Mutating a minibinder against a Eubacteriales cytidine deaminase

The target was a cytidine deaminase from Eubacteriales, an enzyme that converts cytidine to uridine. Its binding site consisted mostly of loops, with some helical residues.

Target sequence: MDYKKLISKAVDAKKLAYAPYSKFRVGAAVLTGDGNIYTGCNIENVSYGATNCAERTAVFKAVSEGHRDLRAIAIAGSNKEYTYPCGICRQVISEFAREDMEIIIVKNENEYMVKKLEEILPYAFIKKHLENREKVYD

Starting binder, a helical design of 76 residues: SDDDLTPEELQIRFHRAVYIFDHLAPDSESAQEALREIVRLIRRNPEFLRRLEYYKGGDYPGAQERLRIIRERLAQ

The predicted pose of the binder on its target:
């Protein structure tokens, strides 16, 4: 997998974000099973509930073009912190994820982590359920 | 600032804090700063929590995780 190409697409996509309310721009790039890349950025609404996250925008573009199997998604926000998919979007991604889908959590062009969907869903669940003997979510 | 903020300005601050918090690891410093702002704004106007619960409700485990963290901090 060419992680740098997918990350570059996510970073470029955040430049187009419509984020007048949060002022926090996020971009996402989804890689489909057949090798296509779809990008998205956050598209905010004055009514918070109508806001569409970057990751969901990218996923919906891919799905609306007929793709049902996602190989990877990169999410990029500020250059200061690793940007995770938001809680709702983790559920959206899981609907279309291939078994081995990779989640690329981007800090900047040179710093990223690659995780499986199960490692981040649910994030707080991982810390609270260590007694279930599953450490893969760290 | 001590300036009176309009409802729109408060909504923008809340939206920013929630969006940032939802995209970061909860124990990161930036997420904790966002969480403090969320809690402060909810204490000032409890409608922010009700609206957030309405929008993030349902069976989204990742969203419920974040709501749980917010509720725990409010109880402190």
């Amino acid at each position: 997998m060419d992680y740098k190409k997918l990350i570059s697409k996510a970073v470029d996509a955040k430049k187009l974000a419509y984020a007048p309310y949060s002022k926090f721009r996020v971009g996402a790039a989804v890689l489909t099973g057949d090798g296509n890349i779809y990008t998205g950025c956050n598209i905010e609404n004055v009514s918070y509930g109508a806001t569409n996250c970057a990751e969901r925008t990218a996923v919906f573009k891919a799905v609306s073009e007929g793709h049902r199997d996602l190989r990877a998604i990169a999410i990029a926000g500020s250059n200061k912190e690793y940007t995770y998919p938001c809680g709702i979007c983790r559920q959206v991604i899981s609907e279309f994820a291939r078994e081995d889908m990779e989640i690329i959590i981007v800090k900047n062009e040179n710093e990223y982590m690659v995780k499986k969907l199960e490692e981040i869903l649910p994030y707080a669940f991982i810390k609270k359920h260590l007694e279930n003997r599953e450490k893969v979510y760290d | 600032s001590d300036d009176d903020l309009t409802p729109e300005e408060l909504q923008i601050r809340f939206h920013r804090a929630v969006y940032i918090f939802d995209h970061l690891a909860p124990d990161s410093e930036s997420a904790q700063e966002a969480l403090r702002e969320i809690v402060r704004l909810i204490r000032r106007n409890p409608e922010f929590l009700r609206r957030l619960e309405y929008y993030k409700g349902g069976d989204y485990p990742g969203a419920q995780e974040r709501l749980r963290i917010i509720r725990e901090r409010l109880a402190q």

The binder's first helix lay along target Y21, S22, F24 and Y48 and reached E55 and Y84–G87. Later segments met target E81, I88 and Q91. All structures and changes in binding were computed, not measured. Each step mutated the best design so far, called the template.

Step 1. Q11→A/H15→T/P61→M was predicted to weaken binding, and the starting template stayed. Binder Q11 had hydrogen-bonded to the target V46 backbone, H15 had rested against target Y21 and Y48, and P61 had been peripheral. The variant could not be placed reliably, so its contacts were unknown.

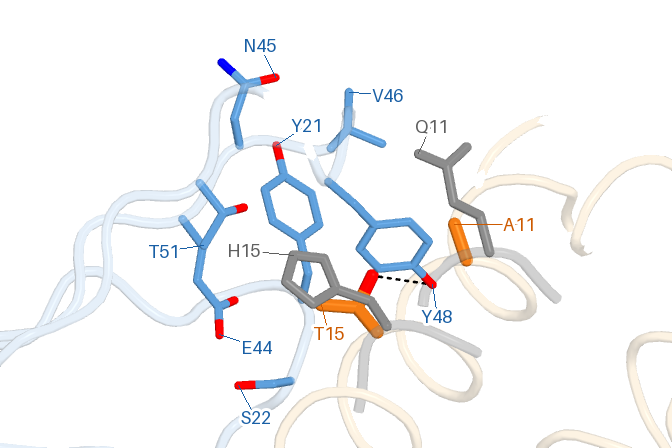
H15→T and Q11→A near target Y21, V46 and Y48, with old side chains gray, new ones orange and target residues blue. Each close-up shows one of several predicted models, with close polar atoms joined by dashes; the text follows the consensus of the predictions, so the two can differ.

Step 2. H15→F/Y19→F was predicted to strengthen binding and became the template. Binder F15 kept the histidine's contacts and added target S22, E44 and T51, suggesting that a larger, nonpolar ring filled this patch better. Binder F19 still packed against target S22, F24, V26 and N42 without the hydroxyl.

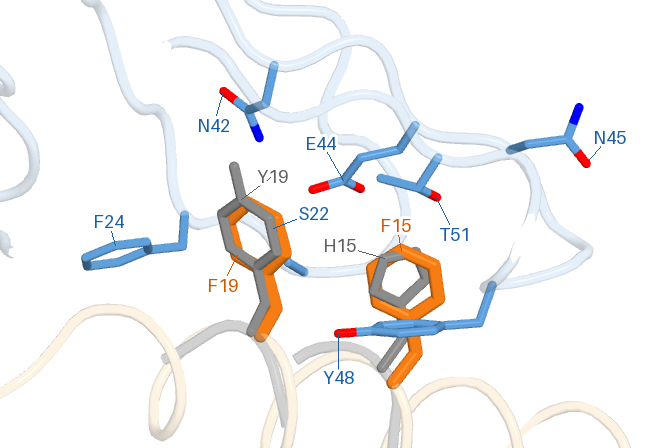
H15→F and Y19→F with target S22, F24, N42, E44, Y48 and T51.

Step 3. K56→I/R66→K strengthened predicted binding and was carried forward. Binder K56 had only grazed target Y48, whereas isoleucine packed against both Y48 and I88, plausibly suiting their nonpolar surfaces. Binder K66 remained a positive charge near target R90. Binder R16 gained a hydrogen bond to the target Y21 backbone, and binder D22 traded one with target Y48 for one with the G87 backbone.

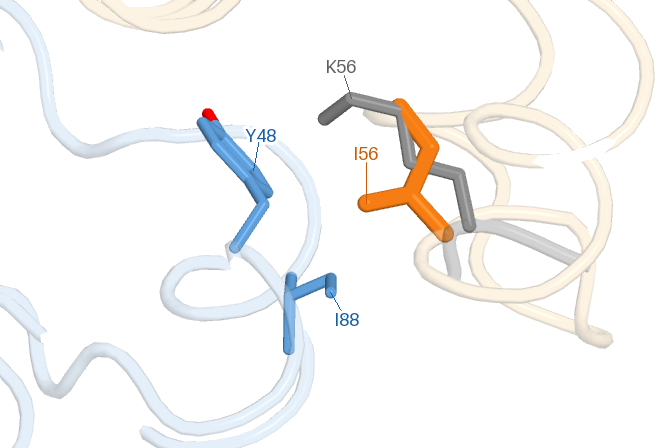
K56→I with target Y48 and I88.

Step 4. I12→W/F15→E was predicted to weaken binding greatly and was dropped. No dependable binding arrangement emerged. Replacing the binder's ring with a carboxylate near target E44 may have been costly, as may the extra bulk beside target Y21.

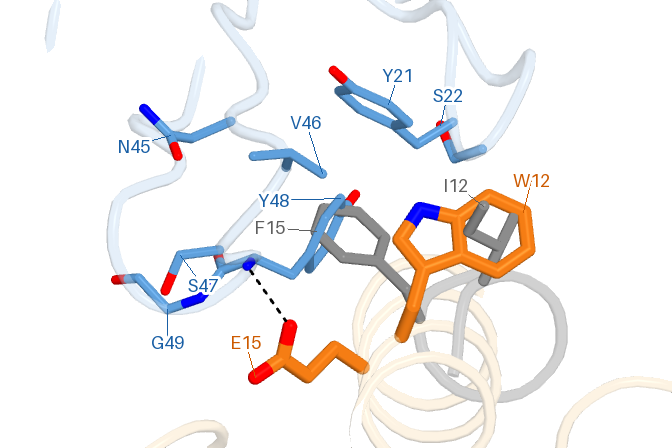
I12→W and F15→E with target Y21, S22 and Y48.

Step 5. For I12→L/S30→E/D59→H, predicted binding weakened, leaving the template unchanged. Binder L12 still touched target Y21. Binder S30 had hydrogen-bonded to target E81; glutamate bonded to target N79 instead and put a like charge near E81. On the binder's loop, H59 only brushed target F125, where aspartate had packed.

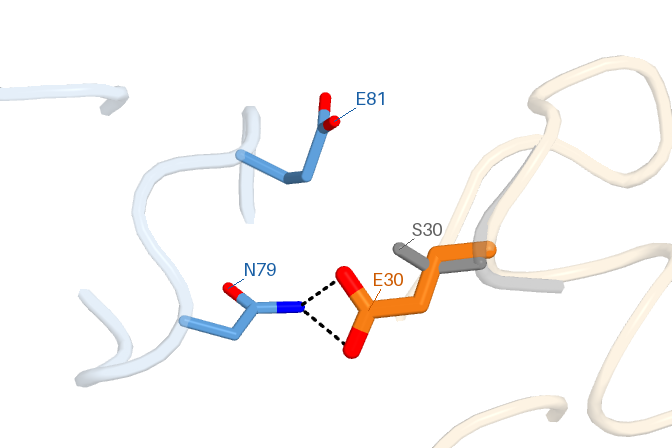
S30→E with target N79 and E81.

Step 6. F19→V/A25→P was predicted to weaken binding sharply and was discarded. Binder V19 reached target S22 and F24 but lost V26, N42 and Y48, probably being too short. Binder P25 kept the contact with target Y84, while binder H23 lost its hydrogen bond to target E55.

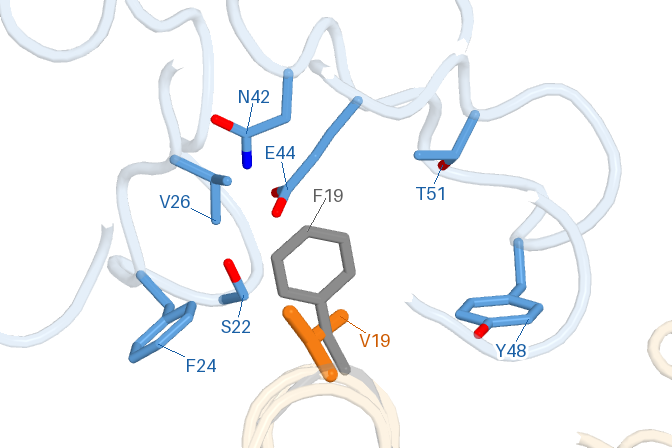
F19→V with target S22, F24, V26, N42 and Y48.

Step 7. I12→T/F19→Y was predicted to weaken binding and was not kept. Binder T12 still met target Y21. The restored tyrosine hydrogen-bonded to target N42 and touched C53, but lost Y48. Burying its hydroxyl may have cost more than the bond returned, though the more polar threonine could also have been responsible.

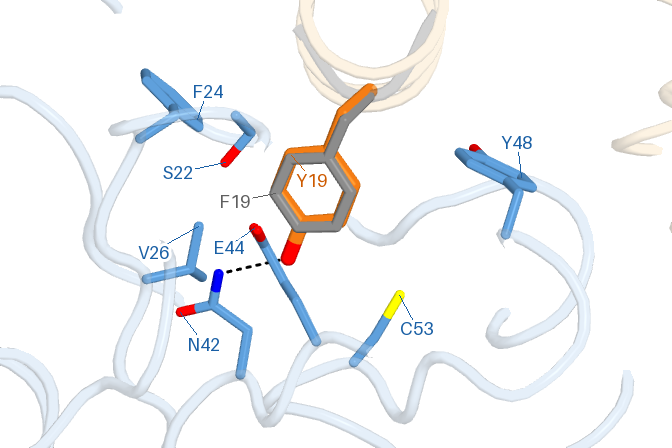
F19→Y with target F24, N42, Y48 and C53.

Step 8. F15→N/H23→D/G62→S greatly weakened predicted binding, so the template stood. The variant's position on the target was uncertain. Binder H23 had hydrogen-bonded to target E55, which an aspartate would probably repel, and the ring at binder 15 was gone too. Binder G62 had made only glancing contacts.

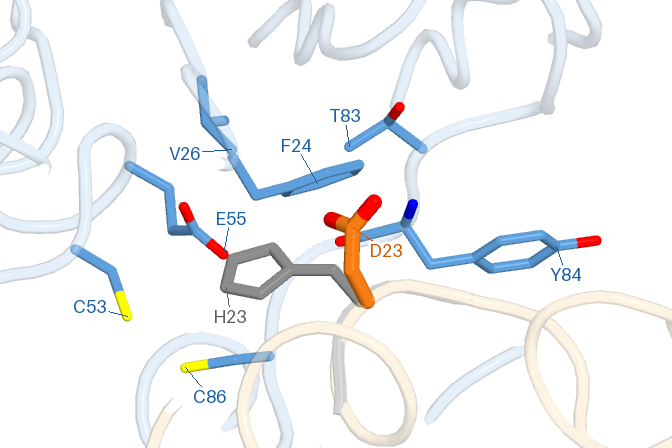
H23→D, laid onto the earlier design's pose, with target C53, E55, Y84 and C86.

Step 9. F15→H/F19→V/Y60→L was predicted to weaken binding and was set aside. Binder H15 lost target S22 and T51, V19 again reached only target S22 and F24, and L60 kept target Q91 but not I88. The hydrogen bond from binder H23 to target E55 vanished again, hinting that a ring at binder 19 helped seat the histidine.

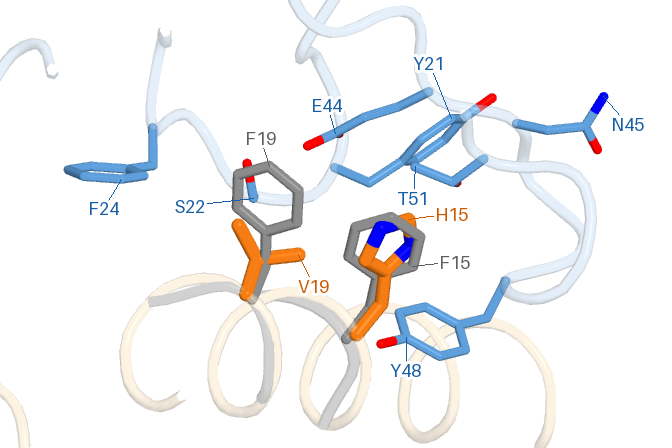
F15→H and F19→V with target Y21, S22, F24, Y48 and T51.

Step 10. A34→L/G62→A left predicted binding about the same, and the template was retained. Binder 34 had no lasting target contact in either form. Binder A62 packed against target G87 and R90, a gain perhaps offset by binder I56 losing target Y48 and I88, and binder F19 losing target V26.

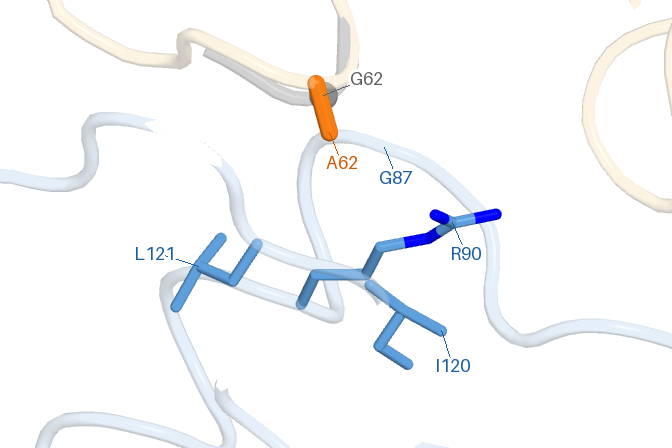
G62→A with target G87, R90 and L121.

Step 11. A large weakening of binding was predicted for H23→F/S30→G/Y60→F, which was dropped. No trustworthy complex was obtained. The mutations removed the binder side chains that had hydrogen-bonded to target E55 and E81, a likely cause, along with the hydroxyl of a tyrosine lying against target I88 and Q91.

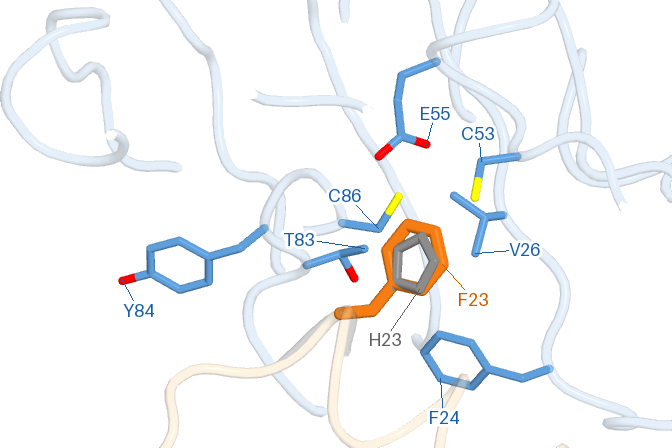
H23→F with target C53, E55, T83 and C86.

Step 12. F15→L/I20→V was predicted to weaken binding and was not adopted. Binder V20 still touched target F24, but binder L15 retained only target Y48 from the phenylalanine's broad footprint. Hydrophobicity alone seemed insufficient there.

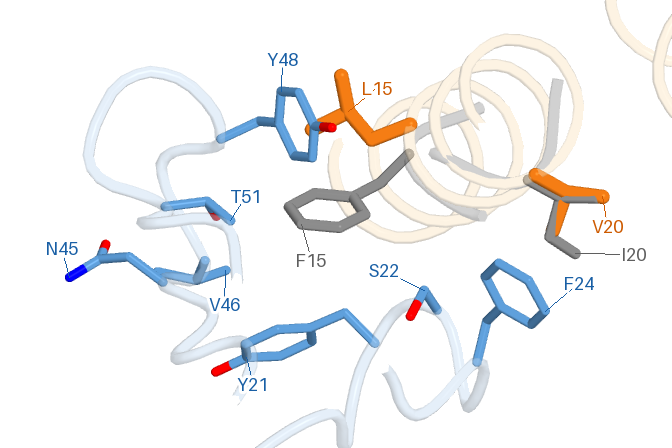
F15→L and I20→V with target Y21, F24 and Y48.

Step 13. With I12→L/I20→K/S30→M, binding was predicted to weaken, and the template stayed. The new side chains still packed against target Y21, F24 and E81, respectively. However, methionine could not replace the serine's hydrogen bond to target E81, and binder R16 lost its bond to the target Y21 backbone.

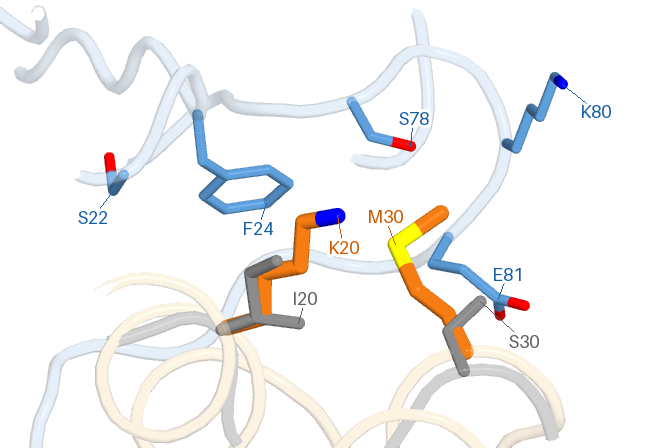
I20→K and S30→M with target F24 and E81.

Step 14. L24→V/Y55→S weakened predicted binding and was discarded. Binder V24 kept its contact with target E81. Binder Y55 had covered target Y48 and G49, which serine hardly reached, and neighbouring I56 also lost target Y48. Leaving that target ring less covered may explain the result.

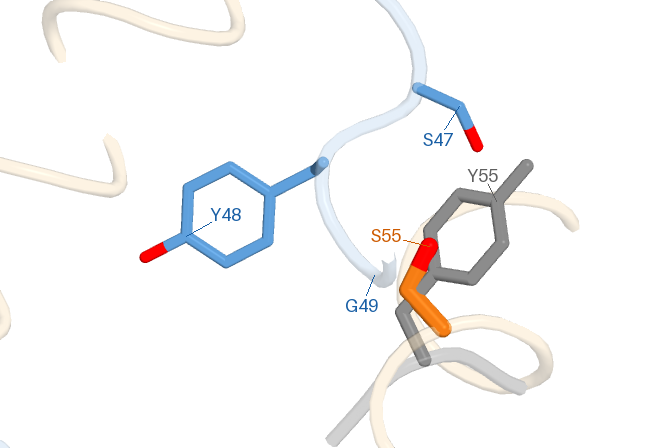
Y55→S with target S47, Y48 and G49.

Step 15. F15→M/A63→K was predicted to weaken binding severely and was not kept. Binder M15 held target Y21 and Y48 and added V46, but lost S22, E44 and T51. Binder A63 had fitted against target G87, whereas lysine found no stable contact. The flexible chains probably fitted less snugly than the ring and methyl they replaced.

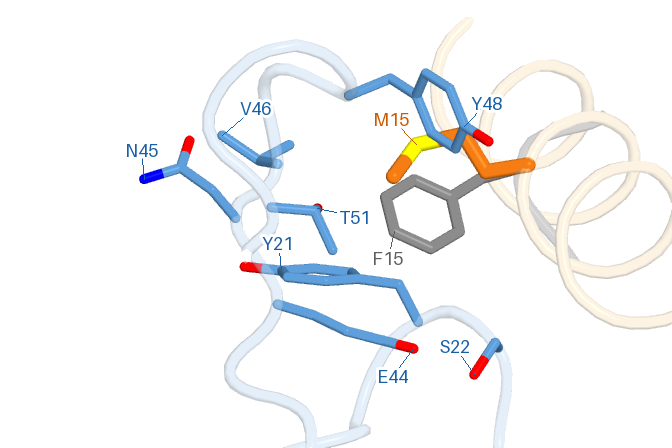
F15→M with target Y21, S22, V46 and Y48.

Step 16. F14→L/S30→D/Y60→L was predicted to strengthen binding greatly and became the template. Binder D30 formed a salt bridge with target K80, and both it and binder E29 made backbone hydrogen bonds with target E81. These may have outweighed the like charges near E81; the longer glutamate in step 5 had made no such bridge. Binder L60 kept target I88 but lost Q91, and binder 14 had no persistent target contact before or after. No mutation was tested alone, so none could be credited individually.

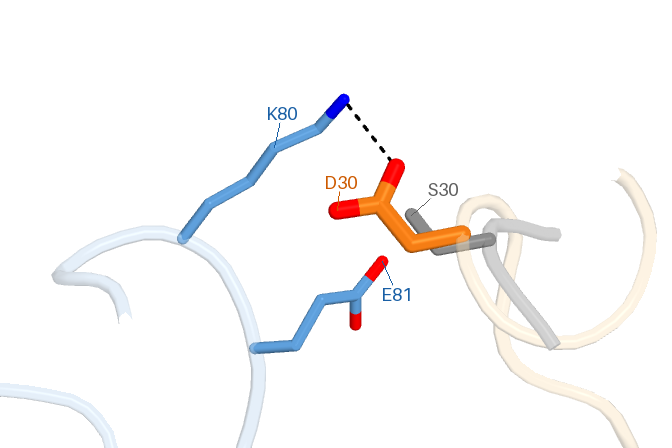
S30→D with target K80 and E81.

Step 17. F19→E/I20→W greatly weakened predicted binding and was dropped. The model gave no reliable placement. Glutamate would have put a charge where the binder's ring met target F24, V26 and C53, and tryptophan may have crowded target F24.

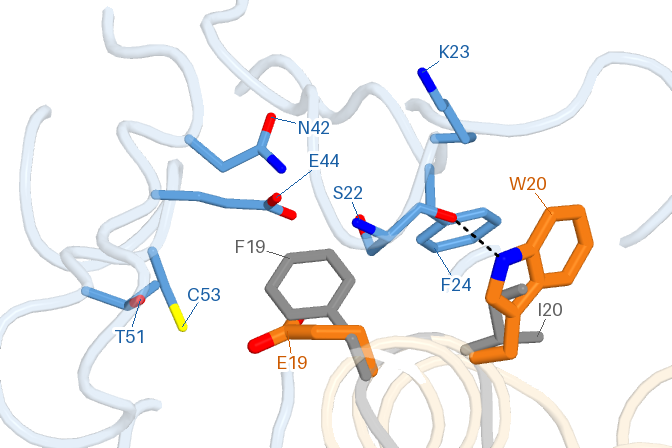
F19→E and I20→W with target S22, F24, N42 and C53.

The best design came from step 16 and carried F14→L/H15→F/Y19→F/S30→D/K56→I/Y60→L/R66→K. Its interface was modelled with confidence, and it was predicted to bind far more strongly than the start.

Final sequence: SDDDLTPEELQIRLFRAVFIFDHLAPDSEDAQEALREIVRLIRRNPEFLRRLEYYIGGDLPGAQEKLRIIRERLAQ

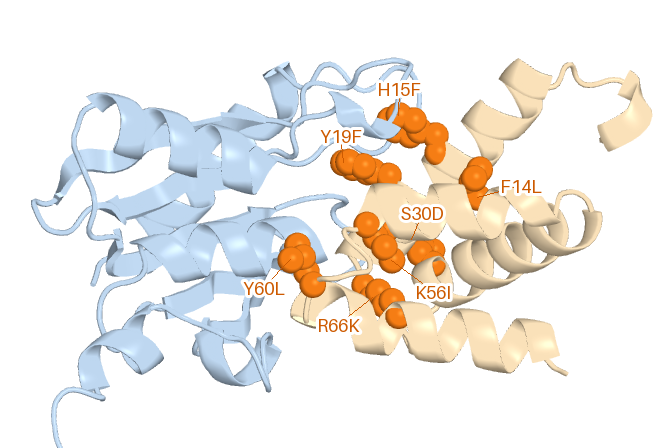
The final complex, with the target pale blue, the binder pale orange and side chains differing from the start as orange spheres.

Although mutations always came in groups, the predictions favored a consistent pattern. Phenylalanine suited binder 15, against target Y21, S22, E44 and Y48, and binder 19, against target F24, V26 and N42. Histidine at binder 23 supplied a hydrogen bond to target E55, and aspartate at binder 30 paired with target K80. Around these, the favored design kept isoleucines at binder 12 and 20, a tyrosine at binder 55 over target Y48, and a leucine at binder 60 against target I88. The predictions argued against smaller, flexible or more polar replacements for the two phenylalanines, against acids at binder 15, 19 or 23, and against giving up hydrogen bonding to target E55 and E81.